# Antibody edits against a Bacillus DUF3888 domain-containing protein

Target, a DUF3888 domain-containing protein from Bacillus: MSTHGKEQLFTSERIEKIKRNIQEDYYDVTLRVLGYEGPINPPYTQIRITFRIPAGDFKNKNKVISYEAKNITSEEFKKLSEFTN

Starting antibody Fv, numbered sequentially along each chain: VH: QVQLVQSGAEVKETGESLNISCKVSGNEYTLYWISWVRQMPGNGLEWMGRIIRVVNVKNYRPSFQGHVTISADKSTSTAYLQWRSLKASDTAMYYCARGGLGFVYGKFILGDLDIWGQGTMVTVSS VL: EIVMTQSPLTLPVTPGAPASISCRSSQSLLDDDGDNNLDWYLQKPGQSPQLLIYLASNRFSGVPDRFSGSGSGTDFTLKISRVEAEDVGVYYCMQSLNPLDFGQGTRLEIK

A model of the two together, with the target as the first chain:
């Protein structure tokens, strides 16, 4: 948690999905990252974040439309980190 | 932390091409966008456009559309601002600035222009 | 494009005195999530701009609490409760609803 704009520590980012909405002219991008603390210390989390990015028309702002997170074990963290390399 | 490091000052002549760069370094998110901001001598800030590299979406202020090209190279984490033919009126300081993912008070948010490069001075003489 | 109008354009302030900068937008910056898409920046002499306030009233990391933002819709205010020498520079408001427009800037000077 941050009260002064501190960022969550993440690693092993992966773009899981890009979905184009042609009618409304935007993209939904789902990003998966692995969260950790300090020098790569637990608790570890798997986090999926979906962003909406308007395409061609600058009337709409980019925004987060959903995210979810779950705790994962050290074994899961290591395995997921290896697959992103 | 995350830093935006811009290429060095340029002295050019009218009609020449130019490519200036903005490299993102440090612990960065995968999803972010880079804006370019112009500051003409003695004047305020003017947003030129942005690139959201993950989907290769580019948004330009209409007055810059067709005069400049914004691009990015994901493999080097570098964004570019390019001119095919410089004009004397292109003399200005050019900043890159990042928008993107933040985590504040237990949630993810998207912010704009939270981290800025040091600026690239471009001088165009006729 | 959204026209952003700041006042005053030049603001001389006695050290230790409060300061107030106004920003008005040509259309409402309030979005469907209830957020006012208005940020404040400071450009100190010879430096890049730096974010002070985002979404009208939230201080960015590391910004002293003497800076506060308020307002909604089309009218916004940045206040400095006690101006210090390091606060000298040009202050810009910026709308982030559609995509981005800056105000013309307010030069804060110590007198």
């Amino acid at each position: 948690m941050s009260t002064h704009g501190k960022e969550q520590l993440f690693t092993s980012e992966r773009i899981e999905k890009i979905k184009r909405n042609i009618q409304e002219d935007y993209y939904d991008v789902t990003l998966r990252v692995l969260g950790y603390e300090g020098p790569i210390n637990p608790p570890y989390t798997q986090i999926r974040i979906t962003f909406r990015i308007p395409a061609g028309d600058f009337k709409n702002k980019n925004k987060v439309i959903s995210y979810e997170a779950k705790n994962i074990t050290s074994e899961e963290f290591k395995k997921l980190s290896e697959f992103t390399n | 932390q995350v830093q935006l490091v811009q290429s060095g000052a340029e002295v050019k002549e009218t009609g020449e091409s130019l490519n200036i760069s903005c490299k993102v370094s440090g612990n960065e998110y995968t999803l972010y966008w880079i804006s370019w901001v112009r500051q003409m001598p003695g004047n305020g800030l003017e947003w030129m456009g942005r690139i959201i590299r993950v989907v290769n979406v580019k948004n330009y202020r209409p007055s810059f559309q067709g005069h400049v090209t914004i691009s990015a190279d994901k493999s080097t984490s570098t964004a570019y601002l390019q001119w095919r033919s410089l004009k004397a009126s292109d003399t200005a300081m050019y900043y890159c600035a990042r928008g993107g993912l933040g985590f504040v008070y237990g949630k993810f948010i998207l912010g704009d222009l939270d981290i800025w490069g040091q600026g690239t001075m471009v001088t165009v003489s006729s | 494009e959204i026209v952003m109008t700041q006042s005053p354009l030049t603001l001389p302030v006695t050290p230790g005195a409060p300061a107030s900068i106004s920003c008005r937008s040509s259309q409402s910056l309030l979005d469907d999530d209830g957020d006012n898409n208005l940020d404040w920046y400071l450009q100190k002499p010879g430096q890049s701009p730096q974010l002070l306030i985002y979404l009208a009233s939230n201080r960015f990391s590391g910004v002293p609490d003497r800076f506060s933002g308020s307002g909604s819709g089309t009218d916004f205010t940045l206040k400095i409760s006690r101006v210090e020498a390091e606060d000298v520079g040009v202050y810009y408001c910026m709308q982030s609803l559609n995509p981005l427009d800056f105000g013309q800037g307010t030069r804060l000077e110590i007198k």

All structures and effects described here come from computation, with none measured by experiment.

## Heavy L31R + I52G

L31R + I52G brings a large predicted loss against the starting design, the first incumbent. Heavy Leu31 in CDR-H1 lies against target Phe51, and heavy Ile52 in CDR-H2 against target Ile53. The mutant has no reliable pose. Putting a charge beside this hydrophobic strand could be costly, as could removing a side chain from it.

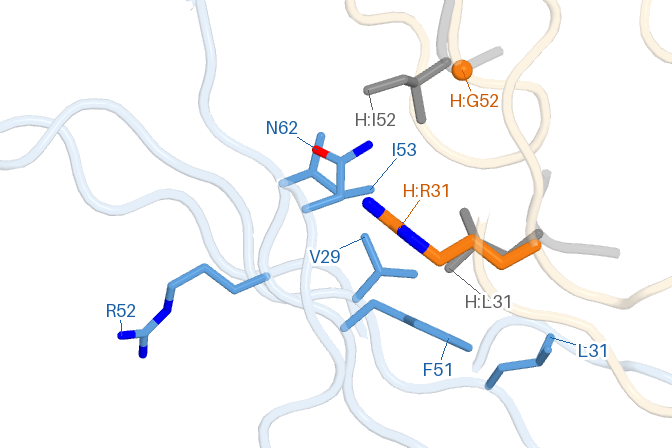
Heavy L31R + I52G laid onto the earlier pose near target Phe51 and Ile53, with old side chains gray, new ones orange and target residues blue. The close-ups each come from a single predicted structure, whose polar contacts are dashed; a bond that most other predictions lack is treated as absent in the text.

## Heavy F103S + light S61G

F103S + S61G leaves predicted affinity about the same. Serine gives up the contact of heavy Phe103, in CDR-H3, with target Gln8, while light position 61 has no steady contact either way. The pose shifts and heavy Leu101 and Phe108 lose some packing, so the contacts do not explain the tie.

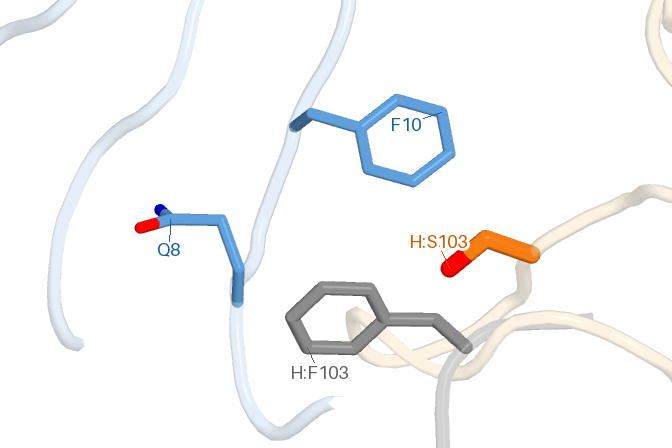
Heavy F103S near target Gln8 and Phe10, with the old binder laid onto the new pose.

## Heavy E28S + T30K

E28S + T30K is expected to enhance affinity and becomes the incumbent. Heavy Thr30 already hydrogen-bonds to target Glu13; lysine keeps the packing and makes hydrogen bonds involving both residues' backbones. Heavy Ser28 grazes Glu13, where Glu28 had no steady contact. Removing a negative charge and adding a positive one plausibly suits this acidic neighbor, although no salt bridge appears.

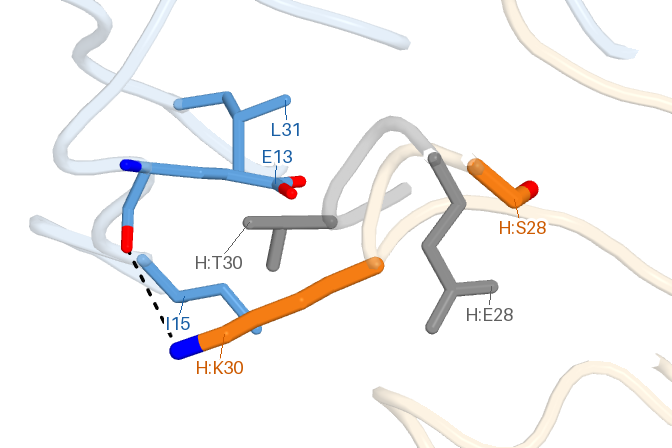
Heavy E28S + T30K beside target Glu13, Ile15 and Leu31.

## Heavy V55P + F108P

The calculation is indifferent to V55P + F108P, so the incumbent stays. In CDR-H2, heavy Pro55 keeps target Tyr27 and Ile53 and trades Ile18 for Val29. In CDR-H3, heavy Pro108 keeps target Ile49 and Tyr67, loses Phe10 and Ile47, and gains Val64. Proline may pass because it still offers nonpolar surface.

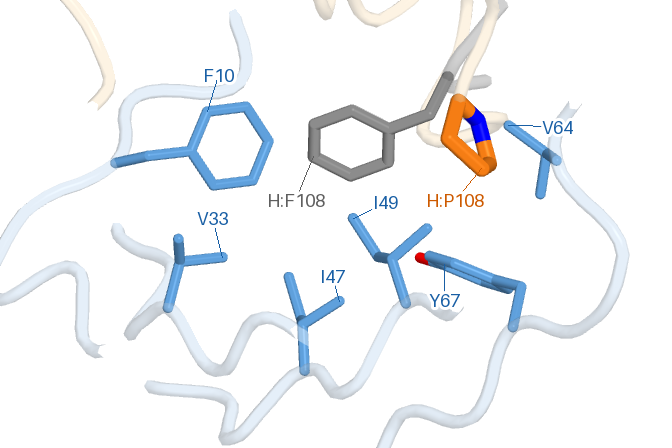
Heavy F108P among target Phe10, Ile47, Ile49, Val64 and Tyr67.

## Heavy R50P + F103W

R50P + F103W is strongly disfavored by the calculation, and its placement is uncertain. Heavy Arg50 only brushes target Lys59, Asn60 and Asn62, while heavy Phe103 rests on target Gln8 and Phe10. Proline may distort the base of CDR-H2, or tryptophan may be too bulky.

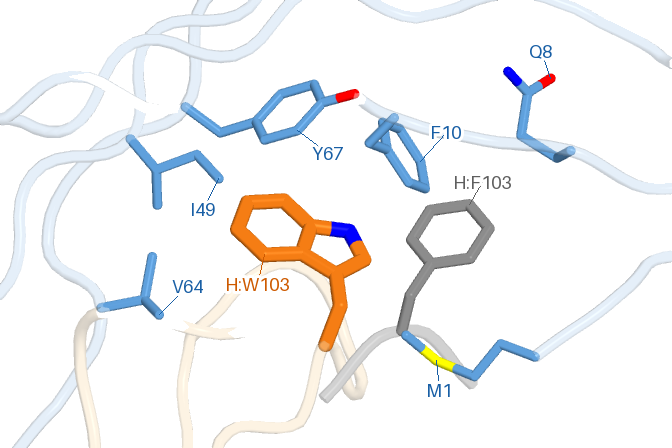
Heavy F103W laid onto the earlier pose near target Gln8 and Phe10.

## Heavy N59Y + light N98E

With N59Y + N98E, predicted affinity hardly moves, and neither edit is kept. Heavy Asn59 skims the target loop at Gly56 and Lys59, whereas tyrosine packs against its Phe58. Light Glu98 in CDR-L3, like the asparagine it replaces, only grazes target Lys59. An added aromatic contact does not guarantee a gain.

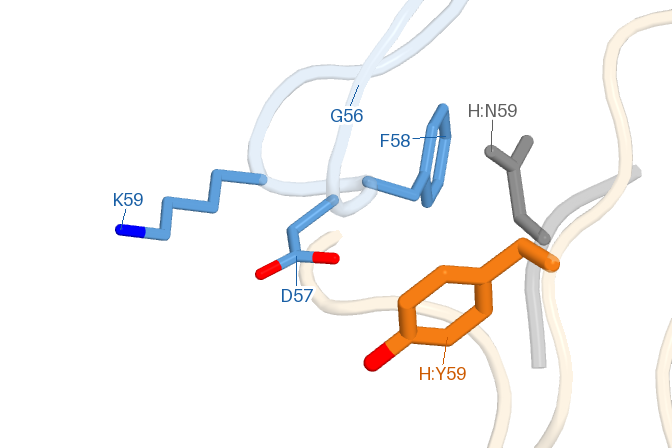
Heavy N59Y beside the target loop from Gly56 to Lys59.

## Heavy V57W + light N98H

V57W + N98H is expected to reduce affinity. Heavy Val57 in CDR-H2 nestles against target Tyr27 and Ala55, and light Asn98 has only glancing contacts. Tryptophan may overfill the valine's space, but without a trustworthy pose this remains a guess.

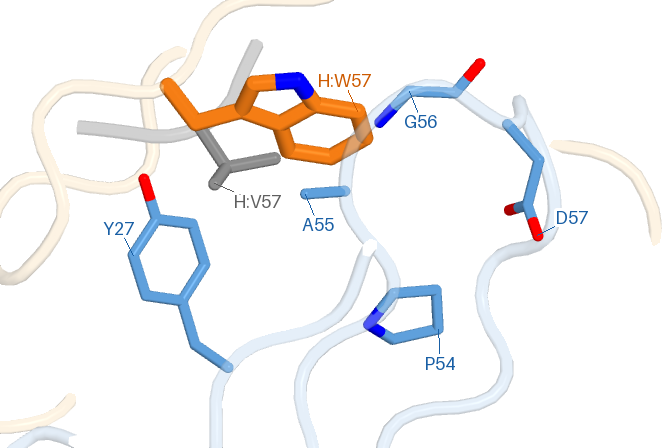
Heavy V57W near target Tyr27 and Ala55.

## Heavy N59Q + L110E

N59Q + L110E gives a predicted loss. Heavy Leu110 in CDR-H3 covers target Phe51 and Asn62 through Val64. Glutamate hydrogen-bonds to Asn62 and meets Lys61, but leaves Phe51 and Val64. Heavy Gln59 reaches target Phe58, yet the pose shifts and CDR-H1 loses packing on target Phe10 and Glu13. The new polar contacts apparently do not repay the lost packing.

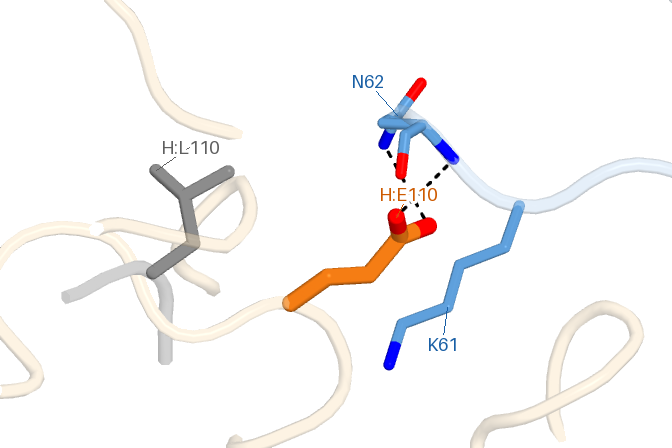
Heavy L110E at target Lys61 and Asn62, with the old binder laid onto the new pose.

## Heavy Y29A + V55L

The calculation favors Y29A + V55L, making it the new incumbent. Heavy Leu55 retains valine's contacts with target Ile18, Tyr27 and Ile53 and adds Val29, probably filling this hydrophobic patch better. Alanine gives up heavy Tyr29's packing on target Phe10 and Glu13, but heavy Leu101 now meets Phe10. Heavy Leu31 gains a backbone hydrogen bond to Glu13 and contact with Ile53. Either edit could drive this repacking.

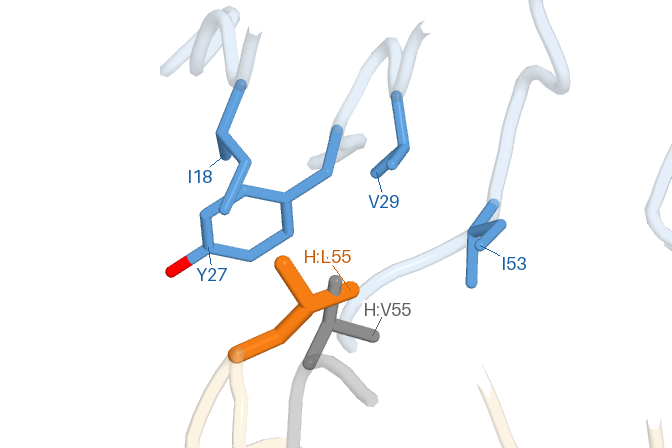
Heavy V55L against target Ile18, Tyr27, Val29 and Ile53.

## Heavy F103L + light S96G

F103L + S96G makes no appreciable predicted difference and is not retained. Heavy Leu103 keeps target Gln8 and Phe10, exchanging Met1 and Glu7 for Leu9. Light Gly96 just reaches target Lys61, where serine had no steady contact. An aromatic ring seems dispensable at heavy 103.

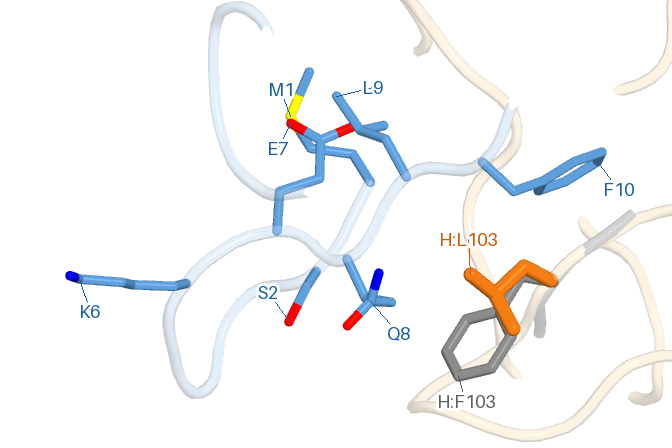
Heavy F103L along target Glu7, Gln8, Leu9 and Phe10.

## Heavy N59L + L110S

A large predicted loss follows N59L + L110S. In the incumbent, heavy Leu110 contacts target Phe51, Ile53 and Asn62; serine retains only Asn62. Heavy position 59 stays marginal. The pose shifts, and heavy Leu101 leaves target Phe10 and Leu31, though light Asp33 gains a salt bridge to target Lys61. Together with L110E, this suggests that heavy 110 needs hydrophobic bulk, although both mutants also alter heavy 59.

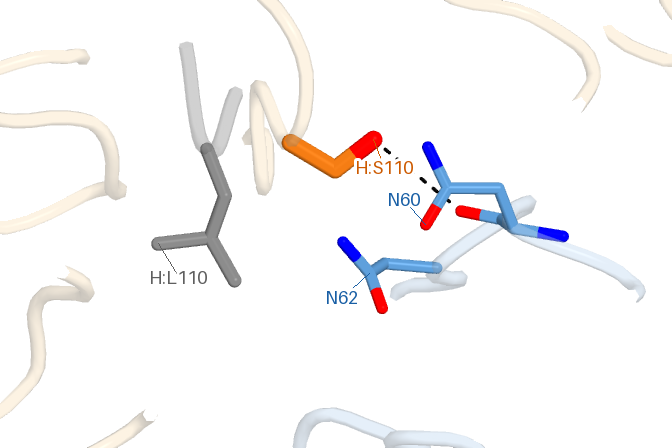
Heavy L110S near target Asn60 and Asn62, with the old binder laid onto the new pose.

## Heavy A29E + F108Y

A29E + F108Y is expected to reduce affinity sharply, and no dependable pose emerges. Heavy Ala29 sits beside target Glu13, which could repel a glutamate. Heavy Phe108 lies among target Phe10, Val33, Ile47, Ile49 and Tyr67. That pocket tolerated proline earlier but may resist a buried hydroxyl.

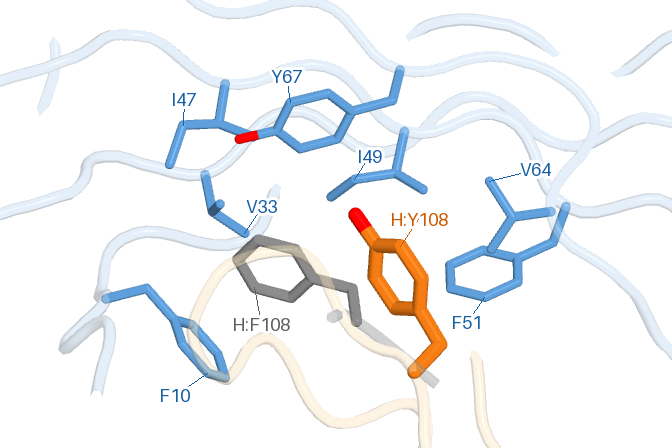
Heavy F108Y laid onto the earlier pose among target Phe10, Val33, Ile47, Ile49 and Tyr67.

## Heavy L55V + F103I

The calculation strongly disfavors L55V + F103I. Returning heavy 55 to valine surrenders target Val29, and heavy Ile103 keeps only target Phe10 from phenylalanine's contacts. As the pose shifts, heavy Leu31 leaves target Ile53 and heavy Leu101 leaves target Phe10, undoing earlier gains. Since heavy 103 has tolerated serine and leucine, the reversion is the likelier cause, though it is not isolated.

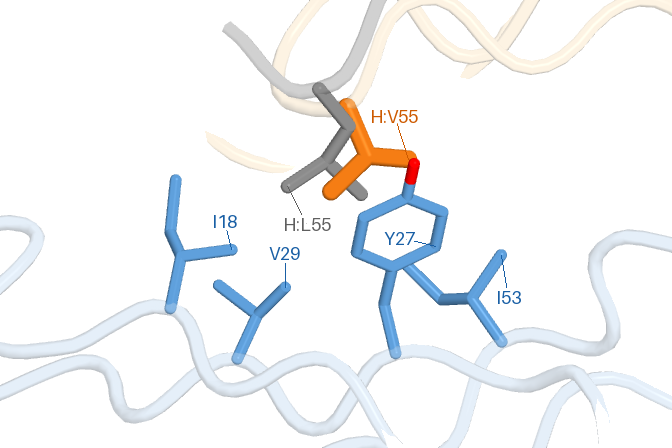
Heavy L55V beside target Ile18, Tyr27, Val29 and Ile53.

## Heavy S28N + L31V

For S28N + L31V, the predicted loss is large and the pose unresolved. Heavy Ser28 scarcely meets target Glu13. Heavy Leu31, however, bonds to Glu13 through its backbone and reaches target Val29, Leu31 and Ile53. Valine may be too short to span these strands.

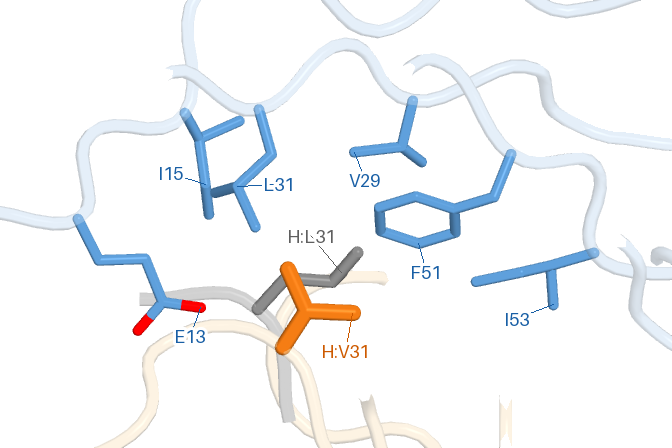
Heavy L31V near target Glu13, Val29, Leu31 and Ile53.

## Heavy L55K + light D32E

L55K + D32E is disfavored by the calculation. Heavy Lys55 keeps target Ile18 and Tyr27 but loses Val29 and Ile53, while heavy Val54 picks up Ile18 and Val29. In CDR-L1, light Glu32 turns aspartate's faint contact with target Lys63 into a salt bridge. That bridge seems insufficient to offset a charge at the hydrophobic patch.

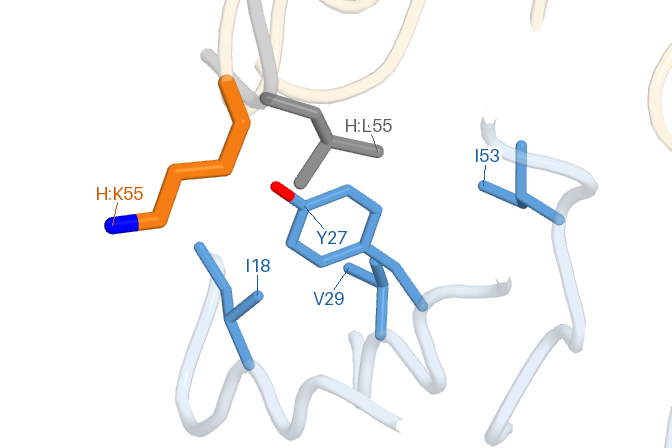
Heavy L55K beside target Ile18, Tyr27, Val29 and Ile53.

## Heavy L31I + light N98L

L31I + N98L is expected to reduce affinity. Heavy Ile31 lands on target Ile15 and Phe51, losing leucine's packing partners and its backbone bond to Glu13. Light Leu98 keeps target Phe58 and adds Pro54. The pose shifts, pulling heavy Leu101 off target Phe10 and Leu31. As with valine, branching next to the backbone may fit poorly at heavy 31.

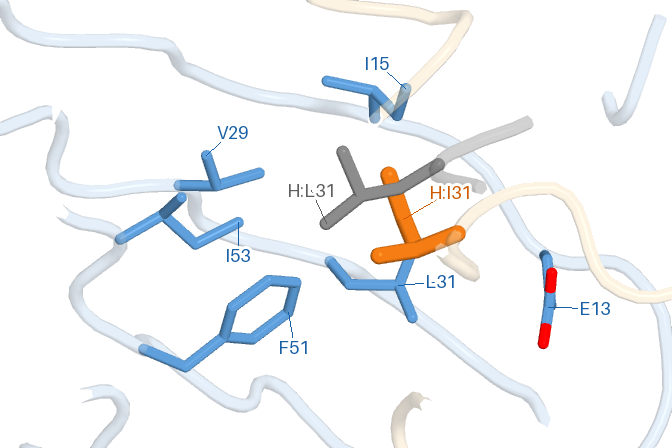
Heavy L31I among target Ile15, Val29, Leu31, Phe51 and Ile53.

## Heavy S28V + I52L

S28V + I52L yields a predicted gain and becomes the incumbent. Heavy Ile52 only skims target Ile53 at this stage; leucine packs against it, and heavy Trp33 joins in. Heavy Val28, like serine, merely grazes target Glu13. The contacts point toward I52L, though neither edit is tested alone.

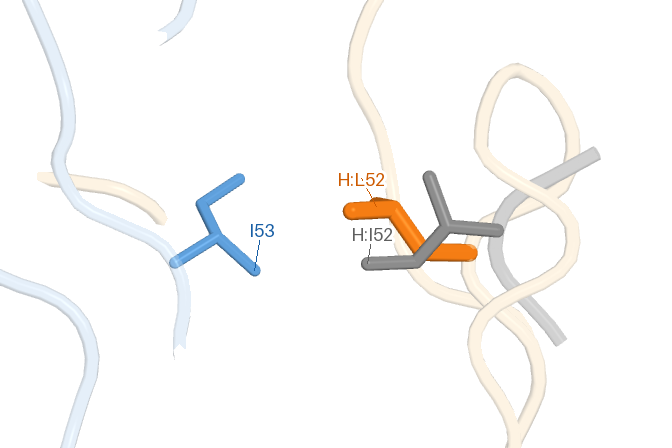
Heavy I52L against target Ile53.

## The resulting design and what the target wants

The best design overall carries heavy E28V + Y29A + T30K + I52L + V55L and an unchanged light chain. The calculation favors it strongly over the start, with moderate confidence in the interface.

Final sequence: VH: QVQLVQSGAEVKETGESLNISCKVSGNVAKLYWISWVRQMPGNGLEWMGRILRVLNVKNYRPSFQGHVTISADKSTSTAYLQWRSLKASDTAMYYCARGGLGFVYGKFILGDLDIWGQGTMVTVSS VL: EIVMTQSPLTLPVTPGAPASISCRSSQSLLDDDGDNNLDWYLQKPGQSPQLLIYLASNRFSGVPDRFSGSGSGTDFTLKISRVEAEDVGVYYCMQSLNPLDFGQGTRLEIK

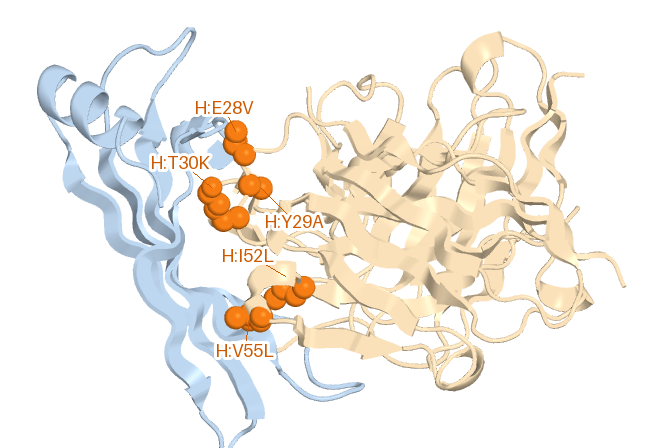
The whole final complex, with the target pale blue, the binder pale orange and side chains that differ from the start as orange spheres.

The predictions favor well-fitted hydrophobic side chains across the target's strands, although paired edits make each assignment an inference. Leucines at heavy 31, 52 and 55 converge on target Ile53, with Leu55 also covering Ile18, Tyr27 and Val29. Heavy Leu101, Phe108 and Leu110 extend the nonpolar cover over target Phe10, Ile47, Ile49, Phe51 and Tyr67.

Near target Glu13, the favored pattern is lysine at heavy 30, backbone hydrogen bonds from heavy 30 and 31, and small uncharged residues at heavy 28 and 29. At the opposite edge, light Asn98 and Pro99 rest on target Phe58, and light Asn37 hydrogen-bonds to target Lys61. Heavy 59 and 103 and light 98 tolerate some substitutions.

The calculation argues against acidic residues near target Glu13, charged or polar groups at heavy 31, 55, 108 and 110, valine or isoleucine at heavy 31, glycine at heavy 52, proline at heavy 50 and tryptophan at heavy 57. Peripheral salt bridges are not predicted to make up for lost hydrophobic packing.